Interviewer: The target is phosphoribosylglycinamide formyltransferase 1 from Idiomarina xiamenensis 10-D-4: MRILTAAFTRHYTGKLLNIHPSLLPKYKGINTHQRALDAGDEEHGVSVHFVTEELDGGPVILQAKIPIFAGDEADDLQQRVHEQEYRIYPLVIRWFCADRLRLVNEQVQLDGQTLGAQGYADE

The starting design is an 88-residue minibinder: DKNEKISEEEIEFFKNMMRKGLKMMKPAIKYVEEKQGKDKKLLKEYEEDYEAFKKVLKKRAKEILSYFIKDEEEYNKRMKEMEDVINQ

The predicted pose of the binder on its target:
């Protein structure tokens, strides 16, 4: 079904982005909002990351967190996540298109600075 | 891996990544237009980001396809498929 050769993967490594509605590495795959609710999490979020061979497994560039409130349903989380996606995805795209992002030794660099596992932090 | 011929599955994977990436930008632009008070500066910035992203994706497609596809007719066919994805 899914066979991606190393030759092909080398040509897109560090050159393709993905956005995933969870605080990666949590909740790879589908149905992330309900999984966060079922787990009793107090926060949820969205991650922008580089694409690799592993589903939702590439290095994180930037995350945004949202709160989970008592009584929330999956649609409530989805709406809050969408609002954060609309804020952070264009920002990462701008960095990407301006050649400010690099993937070096499986670690993300922004303007030459190596980011931590959860990506950029402006604190 | 010593197989340098690109598969149909690999082409479709790349198309899907482009589709997903571009799909997110249109709702973000619409969100700014409808729900953030029509911030004209931010709207213009997002639209410029979207156009820049399409250009980068086209460049990536050219790089990948030209490496794996030597036949000119096949390259042109596949490149048109990539451009159709980018321009939708």
């Amino acid at each position: 079904m899914r066979i991606l050769t190393a030759a092909f993967t080398r040509h897109y490594t560090g050159k393709l982005l993905n956005i995933h509605p969870s605080l990666l590495p949590k909740y790879k795959g589908i149905n992330t909002h309900q999984r966060a609710l079922d787990a009793g999490d107090e926060e949820h979020g969205v991650s922008v990351h580089f694409v690799t061979e592993e589903l939702d497994g590439g290095p994180v560039i930037l995350q945004a967190k949202i709160p989970i409130f008592a009584g929330d349903e999956a649609d409530d989380l989805q709406q809050r996540v969408h609002e954060q996606e609309y804020r952070i995805y264009p920002l990462v795209i701008r960095w990407f298109c301006a050649d400010r992002l690099r993937l070096v030794n499986e670690q993300v660099q922004l303007d030459g600075q190596t980011l931590g596992a959860q990506g950029y932090a402006d604190e | 891996d010593k197989n340098e011929k690109i598969s149909e599955e690999e082409i479709e994977f790349f198309k899907n990544m482009m589709r997903k990436g571009l799909k997110m930008m249109k709702p973000a632009i619409k969100y700014v237009e409808e729900k953030q008070g029509k911030d004209k500066k931010l709207l213009k910035e997002y639209e410029e980001d979207y156009e820049a992203f399409k250009k980068v994706l086209k460049k990536r497609a050219k790089e990948i396809l030209s490496y794996f596809i030597k036949d000119e007719e096949e390259y042109n066919k596949r490149m048109k498929e990539m451009e159709d994805v980018i321009n939708q």

Where do they meet?

Designer: The structures and the effects of each mutation are computed, not measured. Two binder helices cover a largely hydrophobic target surface that includes Phe8, Leu16, Tyr86, Pro90, Ile93 and Phe96. The target's Lys15 and Arg94 add positive charges.

Interviewer: What is expected of the binder mutation p.Phe14Ile?

Designer: Binding is likely comparable, so the start remains the running best. This first-helix side chain trades target Leu16 for Phe8, one hydrophobic contact for another.

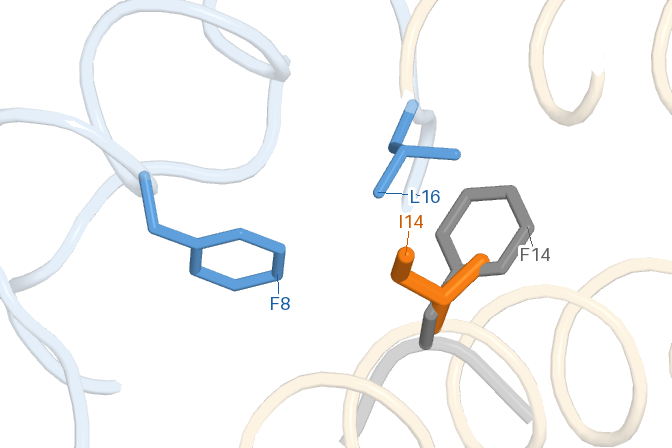
Binder p.Phe14Ile beside target Phe8 and Leu16, with the old side chain gray, the new one orange and target residues blue. Throughout, dashed lines are the polar contacts of just the one model drawn; some don't hold up in repeat predictions, and the text doesn't count them.

Interviewer: Your verdict on p.Phe53Trp with p.Glu63Asp, in the second helix?

Designer: Predicted binding is flat, so neither is kept. Tryptophan reaches target Leu16 and Leu17 but leaves Cys97, while the shorter aspartate loses the salt bridge to target Lys15. Gain and loss may cancel.

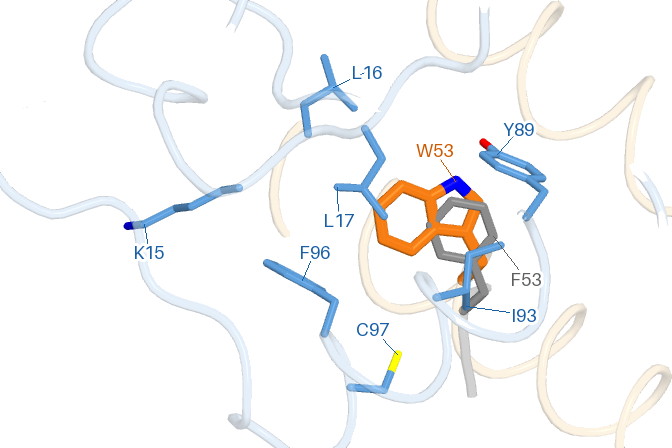
Binder p.Phe53Trp among target Leu16, Leu17, Ile93, Phe96 and Cys97.

Interviewer: How would you label p.Ala28Val with p.Phe68Trp?

Designer: Detrimental, by prediction. Valine shifts from target Tyr86 to Pro90. Tryptophan hydrogen-bonds to target Tyr12, but binder Phe13 loses both that residue and target Phe8, which suggests crowding. Either mutation could be responsible.

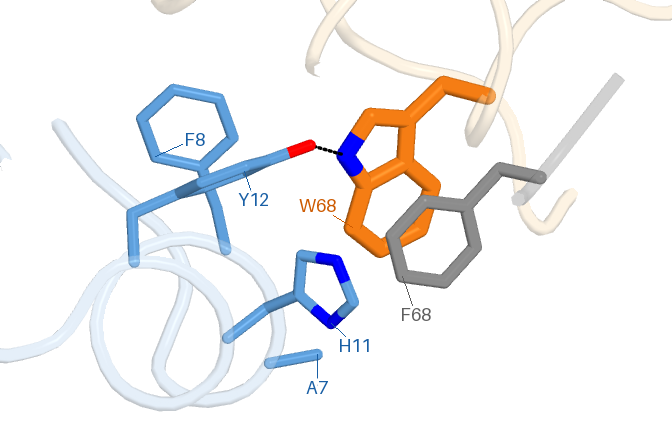
Binder p.Phe68Trp near target Ala7, Phe8, His11 and Tyr12.

Interviewer: How does p.Glu45Trp compare with the running best?

Designer: Binding is likely impaired. The second-helix glutamate forms a salt bridge with target Arg94, which tryptophan only grazes. Losing that charge pair probably explains the drop.

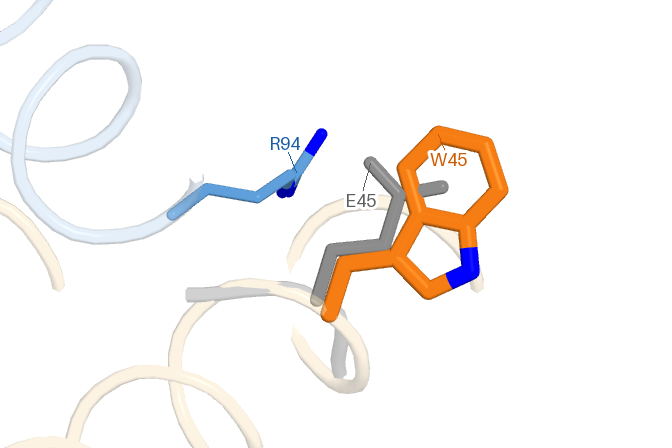
Binder p.Glu45Trp beside target Arg94.

Interviewer: What about p.Asp1Trp with p.Glu10Val?

Designer: Unfavourable; predicted binding goes down. Tryptophan, at the binder's tip, picks up target Ala7. Valine keeps target Phe8 but cannot make glutamate's hydrogen bonds to the side chain and backbone of target Thr5, a plausible cost.

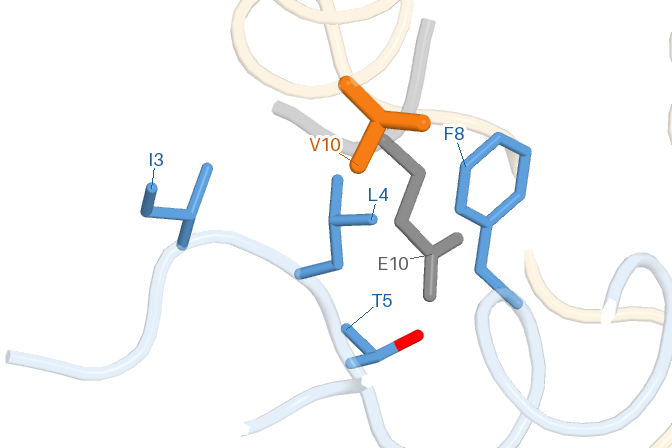
Binder p.Glu10Val near target Leu4, Thr5 and Phe8.

Interviewer: Which label suits p.Ile6Ala, p.Phe14Leu and p.Met25Phe together?

Designer: Neutral in the predictions, so none is retained. Alanine still touches target Phe8, leucine moves there from Leu16, and phenylalanine adds target Ile93. Against that, binder Tyr46 loses its hydrogen bond to the backbone of target Tyr86.

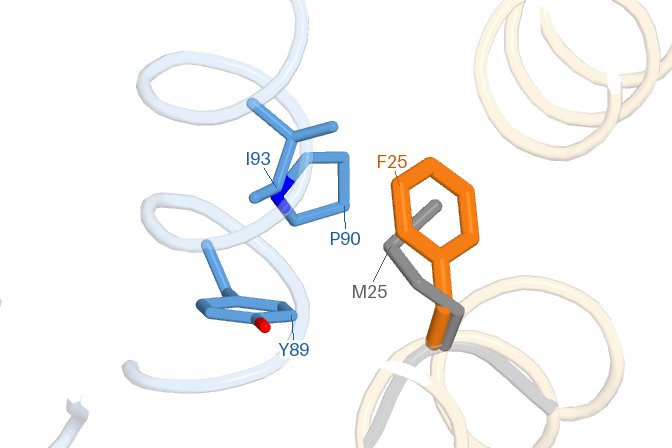
Binder p.Met25Phe beside target Tyr89, Pro90 and Ile93.

Interviewer: What is expected of p.Phe13Trp with p.Asp49Ile?

Designer: Binding is likely improved, and this variant becomes the running best. The larger ring keeps target Leu4, Phe8, Tyr12 and Val51 and adds Leu16. Isoleucine gives up a salt bridge to target Arg94 but lies against Pro90, Ile93 and Arg94. Broader hydrophobic contact seems to outweigh lost polar contacts, including binder Lys20's hydrogen bonds, though neither mutation can be credited alone.

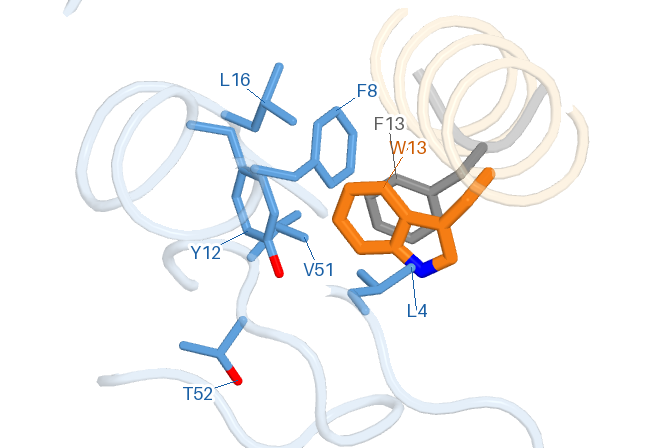
Binder p.Phe13Trp among target Leu4, Phe8, Tyr12, Leu16 and Val51.

Interviewer: Your verdict on p.Glu9Tyr with p.Ala28Asn, in the first helix?

Designer: Unfavourable; modelled binding falls. Tyrosine extends beyond target Arg2 to Ile3 and Leu4, and asparagine stays on target Tyr86. However, binder Trp13 loses target Leu16 and binder Pro27 loses target Tyr86, which may matter more.

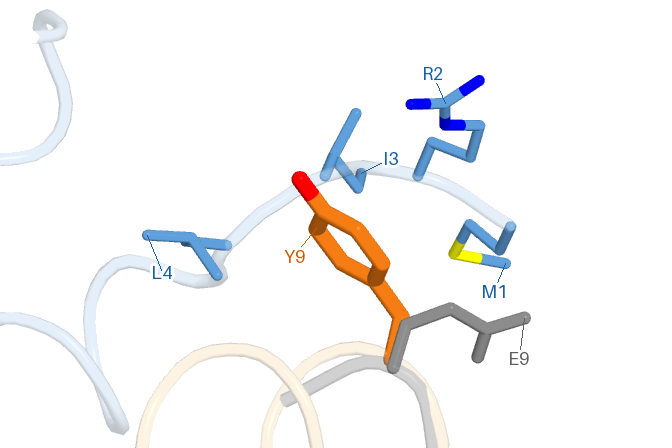
Binder p.Glu9Tyr near target Arg2, Ile3 and Leu4.

Interviewer: And a label for p.Phe53Tyr alone?

Designer: Neutral, as computed, so phenylalanine stays. Tyrosine preserves the ring's packing and hydrogen-bonds to the backbone of target Leu17. That bond may merely repay the cost of taking a hydroxyl out of water.

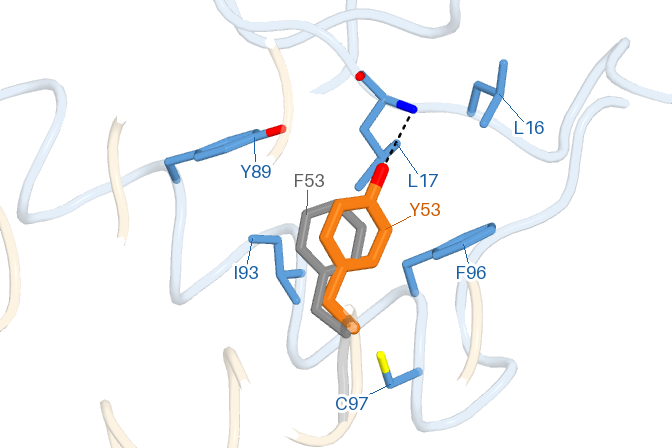
Binder p.Phe53Tyr among target Leu17, Ile93, Phe96 and Cys97.

Interviewer: How does p.Glu10Val with p.Phe53Met compare?

Designer: Binding is likely much impaired. The hydrogen bonds to target Thr5 vanish again, and methionine leaves target Phe96 and Cys97, touching only Tyr89 and Ile93. Both helices appear to lose an anchor.

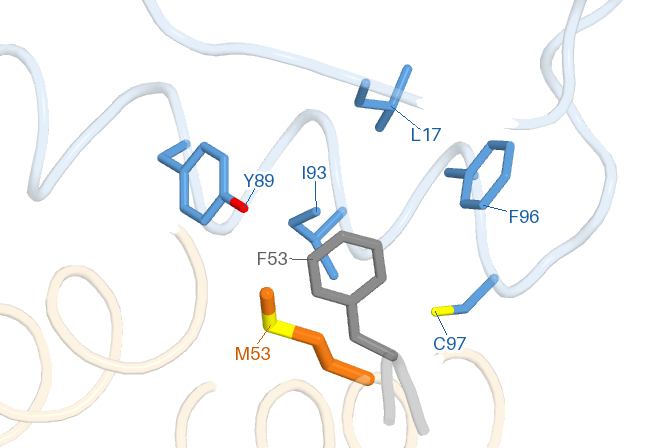
Binder p.Phe53Met near target Tyr89, Ile93, Phe96 and Cys97.

Interviewer: What is your verdict on p.Arg60Ile?

Designer: Favourable; predicted binding goes up, and the mutation is carried forward. This second-helix arginine puts a positive charge beside target Lys15. Isoleucine still rests against that lysine and adds target Phe96. Relief of charge repulsion is a likely reason.

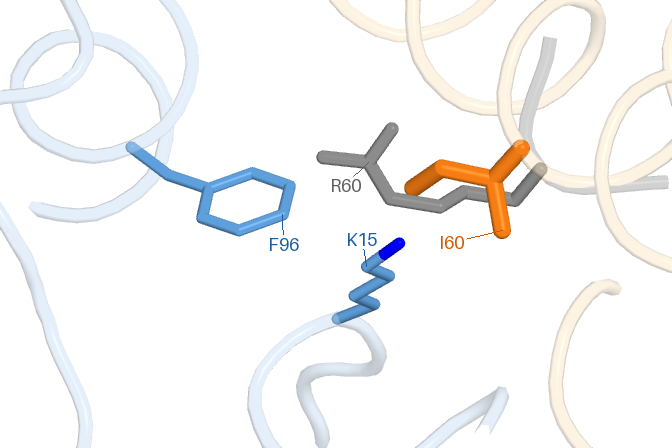
Binder p.Arg60Ile beside target Lys15 and Phe96.

Interviewer: How would you class p.Asp1Gln, p.Ala28Trp and p.Tyr46Met together?

Designer: Strongly detrimental, by prediction. Glutamine forfeits a salt bridge to target Arg10. Methionine loses tyrosine's hold on target Pro90 and the Tyr86 backbone. Tryptophan touches both of those residues, but its bulk may displace binder Met25, Pro27 and Tyr31, which all lose contacts.

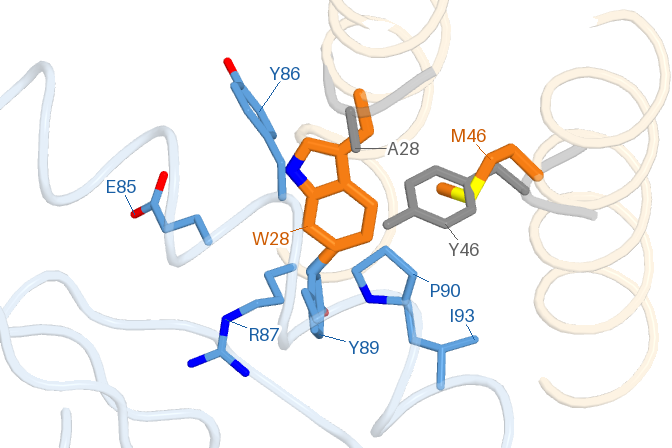
Binder p.Ala28Trp and p.Tyr46Met around target Tyr86, Tyr89 and Pro90.

Interviewer: What is expected of p.Ala28Ser, p.Phe53Tyr and p.Leu65Phe?

Designer: Binding is likely comparable, leaving the running best unchanged. The small serine keeps target Tyr86, tyrosine adds target Leu17, and binder position 65 makes no lasting target contact with either side chain.

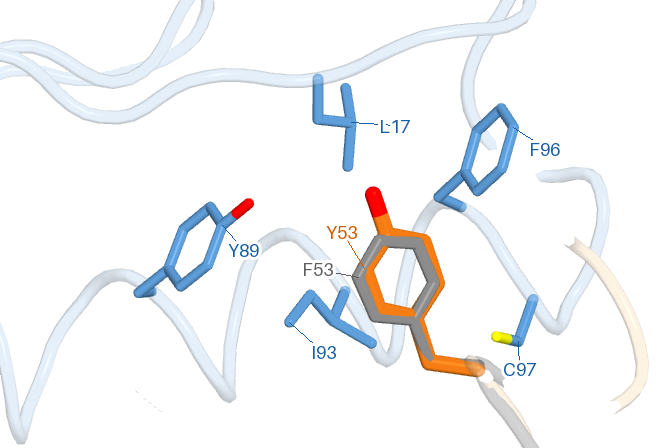
Binder p.Phe53Tyr near target Leu17, Ile93, Phe96 and Cys97.

Interviewer: Your verdict on p.Lys20Tyr?

Designer: Neutral; modelled binding is flat, and lysine stays. Lysine only brushes target Asn18 and Leu55, whereas tyrosine hydrogen-bonds to the backbone of target Ile19. Binder Met24 loses target Glu85 and Tyr86, perhaps offsetting that.

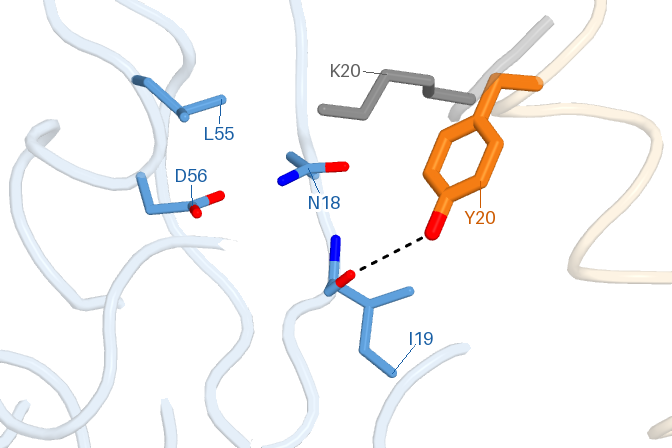
Binder p.Lys20Tyr beside target Asn18, Ile19 and Leu55.

Interviewer: Which label fits p.Ile60Trp?

Designer: Neutral in the predictions, so isoleucine remains. Tryptophan keeps target Lys15 but loses Phe96. That suggests shedding arginine's charge matters more here than touching Phe96.

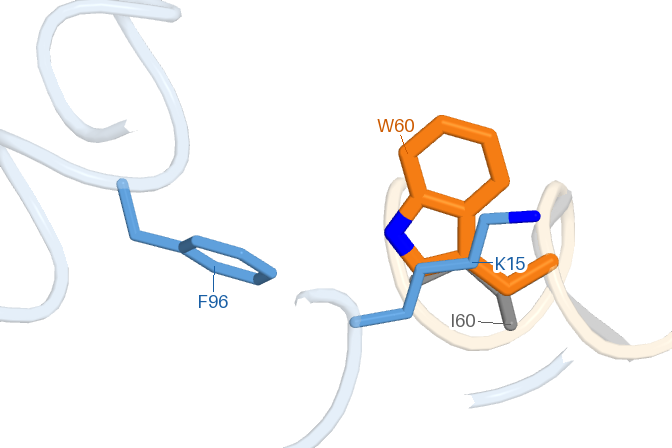
Binder p.Ile60Trp beside target Lys15 and Phe96.

Interviewer: How does the variant with p.Phe14Leu, p.Pro27Lys and p.Glu83Ile compare?

Designer: Binding is likely improved, and all three are kept. Leucine holds target Leu16 but releases Phe8, lysine keeps target Tyr86, and binder position 83, in the third helix, stays off the interface. Binder Lys20 regains hydrogen bonds to target Asn18 and Ile19. The mutated residues' own contacts don't explain the gain. Replacing proline may steady the first helix, but no variant isolates that.

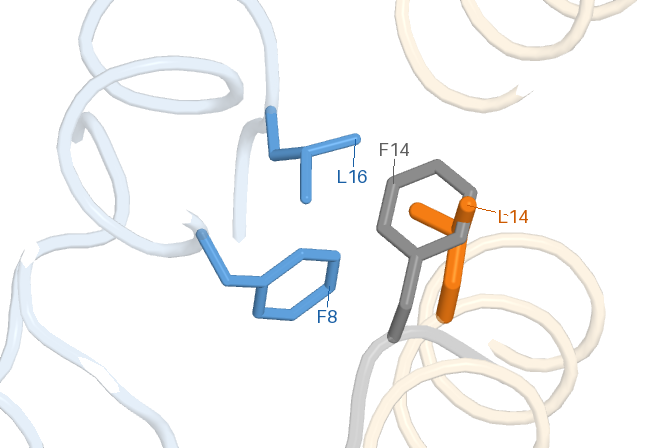
Binder p.Phe14Leu near target Phe8 and Leu16.

Interviewer: Your verdict on p.Ala28Tyr, p.Tyr31Pro and p.Glu63Lys?

Designer: Unfavourable; expected binding drops. The new tyrosine hydrogen-bonds to target Glu85, but proline loses target Glu83 and may distort the helix. Lysine replaces the salt bridge to target Lys15 with two neighbouring positive charges.

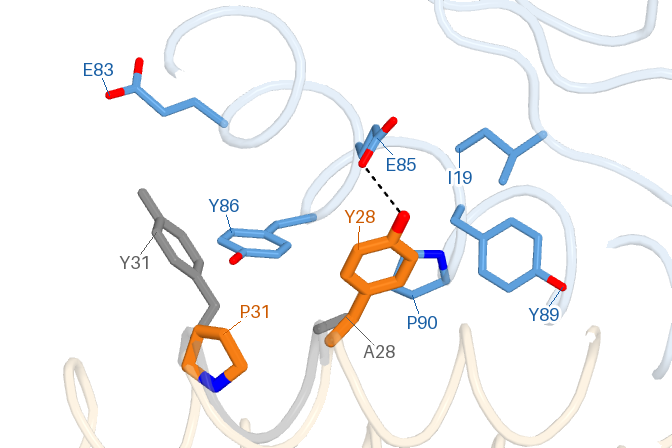
Binder p.Ala28Tyr and p.Tyr31Pro around target Glu83, Glu85 and Tyr86.

Interviewer: Which design is best overall?

Designer: The one carrying p.Phe13Trp, p.Phe14Leu, p.Pro27Lys, p.Asp49Ile, p.Arg60Ile and p.Glu83Ile. It is predicted to bind far better than the start, with a confidently modelled interface. Its sequence is: DKNEKISEEEIEWLKNMMRKGLKMMKKAIKYVEEKQGKDKKLLKEYEEIYEAFKKVLKKIAKEILSYFIKDEEEYNKRMKEMIDVINQ

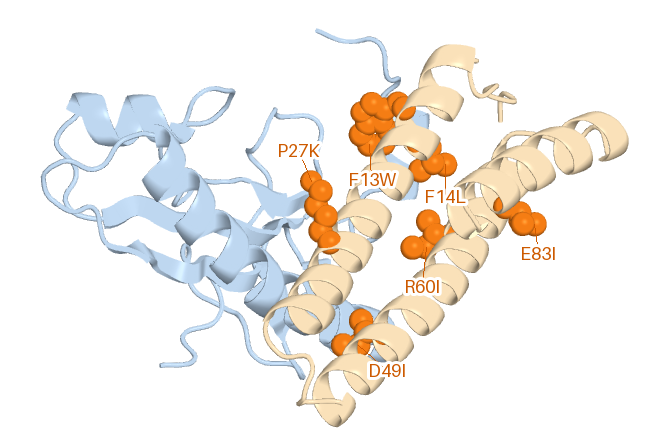
The whole final complex, with the target pale blue, the binder pale orange and side chains that differ from the start as orange spheres.

Interviewer: What does this target want from a binder?

Designer: The predictions favour hydrophobic coverage: a large aromatic at binder position 13 for the target patch around Phe8 and Leu16, isoleucine at 49 against target Pro90 and Ile93, and an aromatic at 53 near target Ile93. The choices at 13 and 49 are supported only as a pair. Binder position 60 does better uncharged and hydrophobic beside target Lys15, while 14 accepts several hydrophobic side chains.

They also favour keeping binder Glu45 paired with target Arg94. Less directly, they support binder Glu10 for target Thr5, binder Tyr46 for the target Tyr86 backbone, and binder Glu63 for target Lys15.

They argue against positive charge near target Lys15 and, tentatively, against proline in the first helix. Binder position 28 looks safest small: every variant with something larger than serine there is predicted to bind worse, though each carries other mutations too.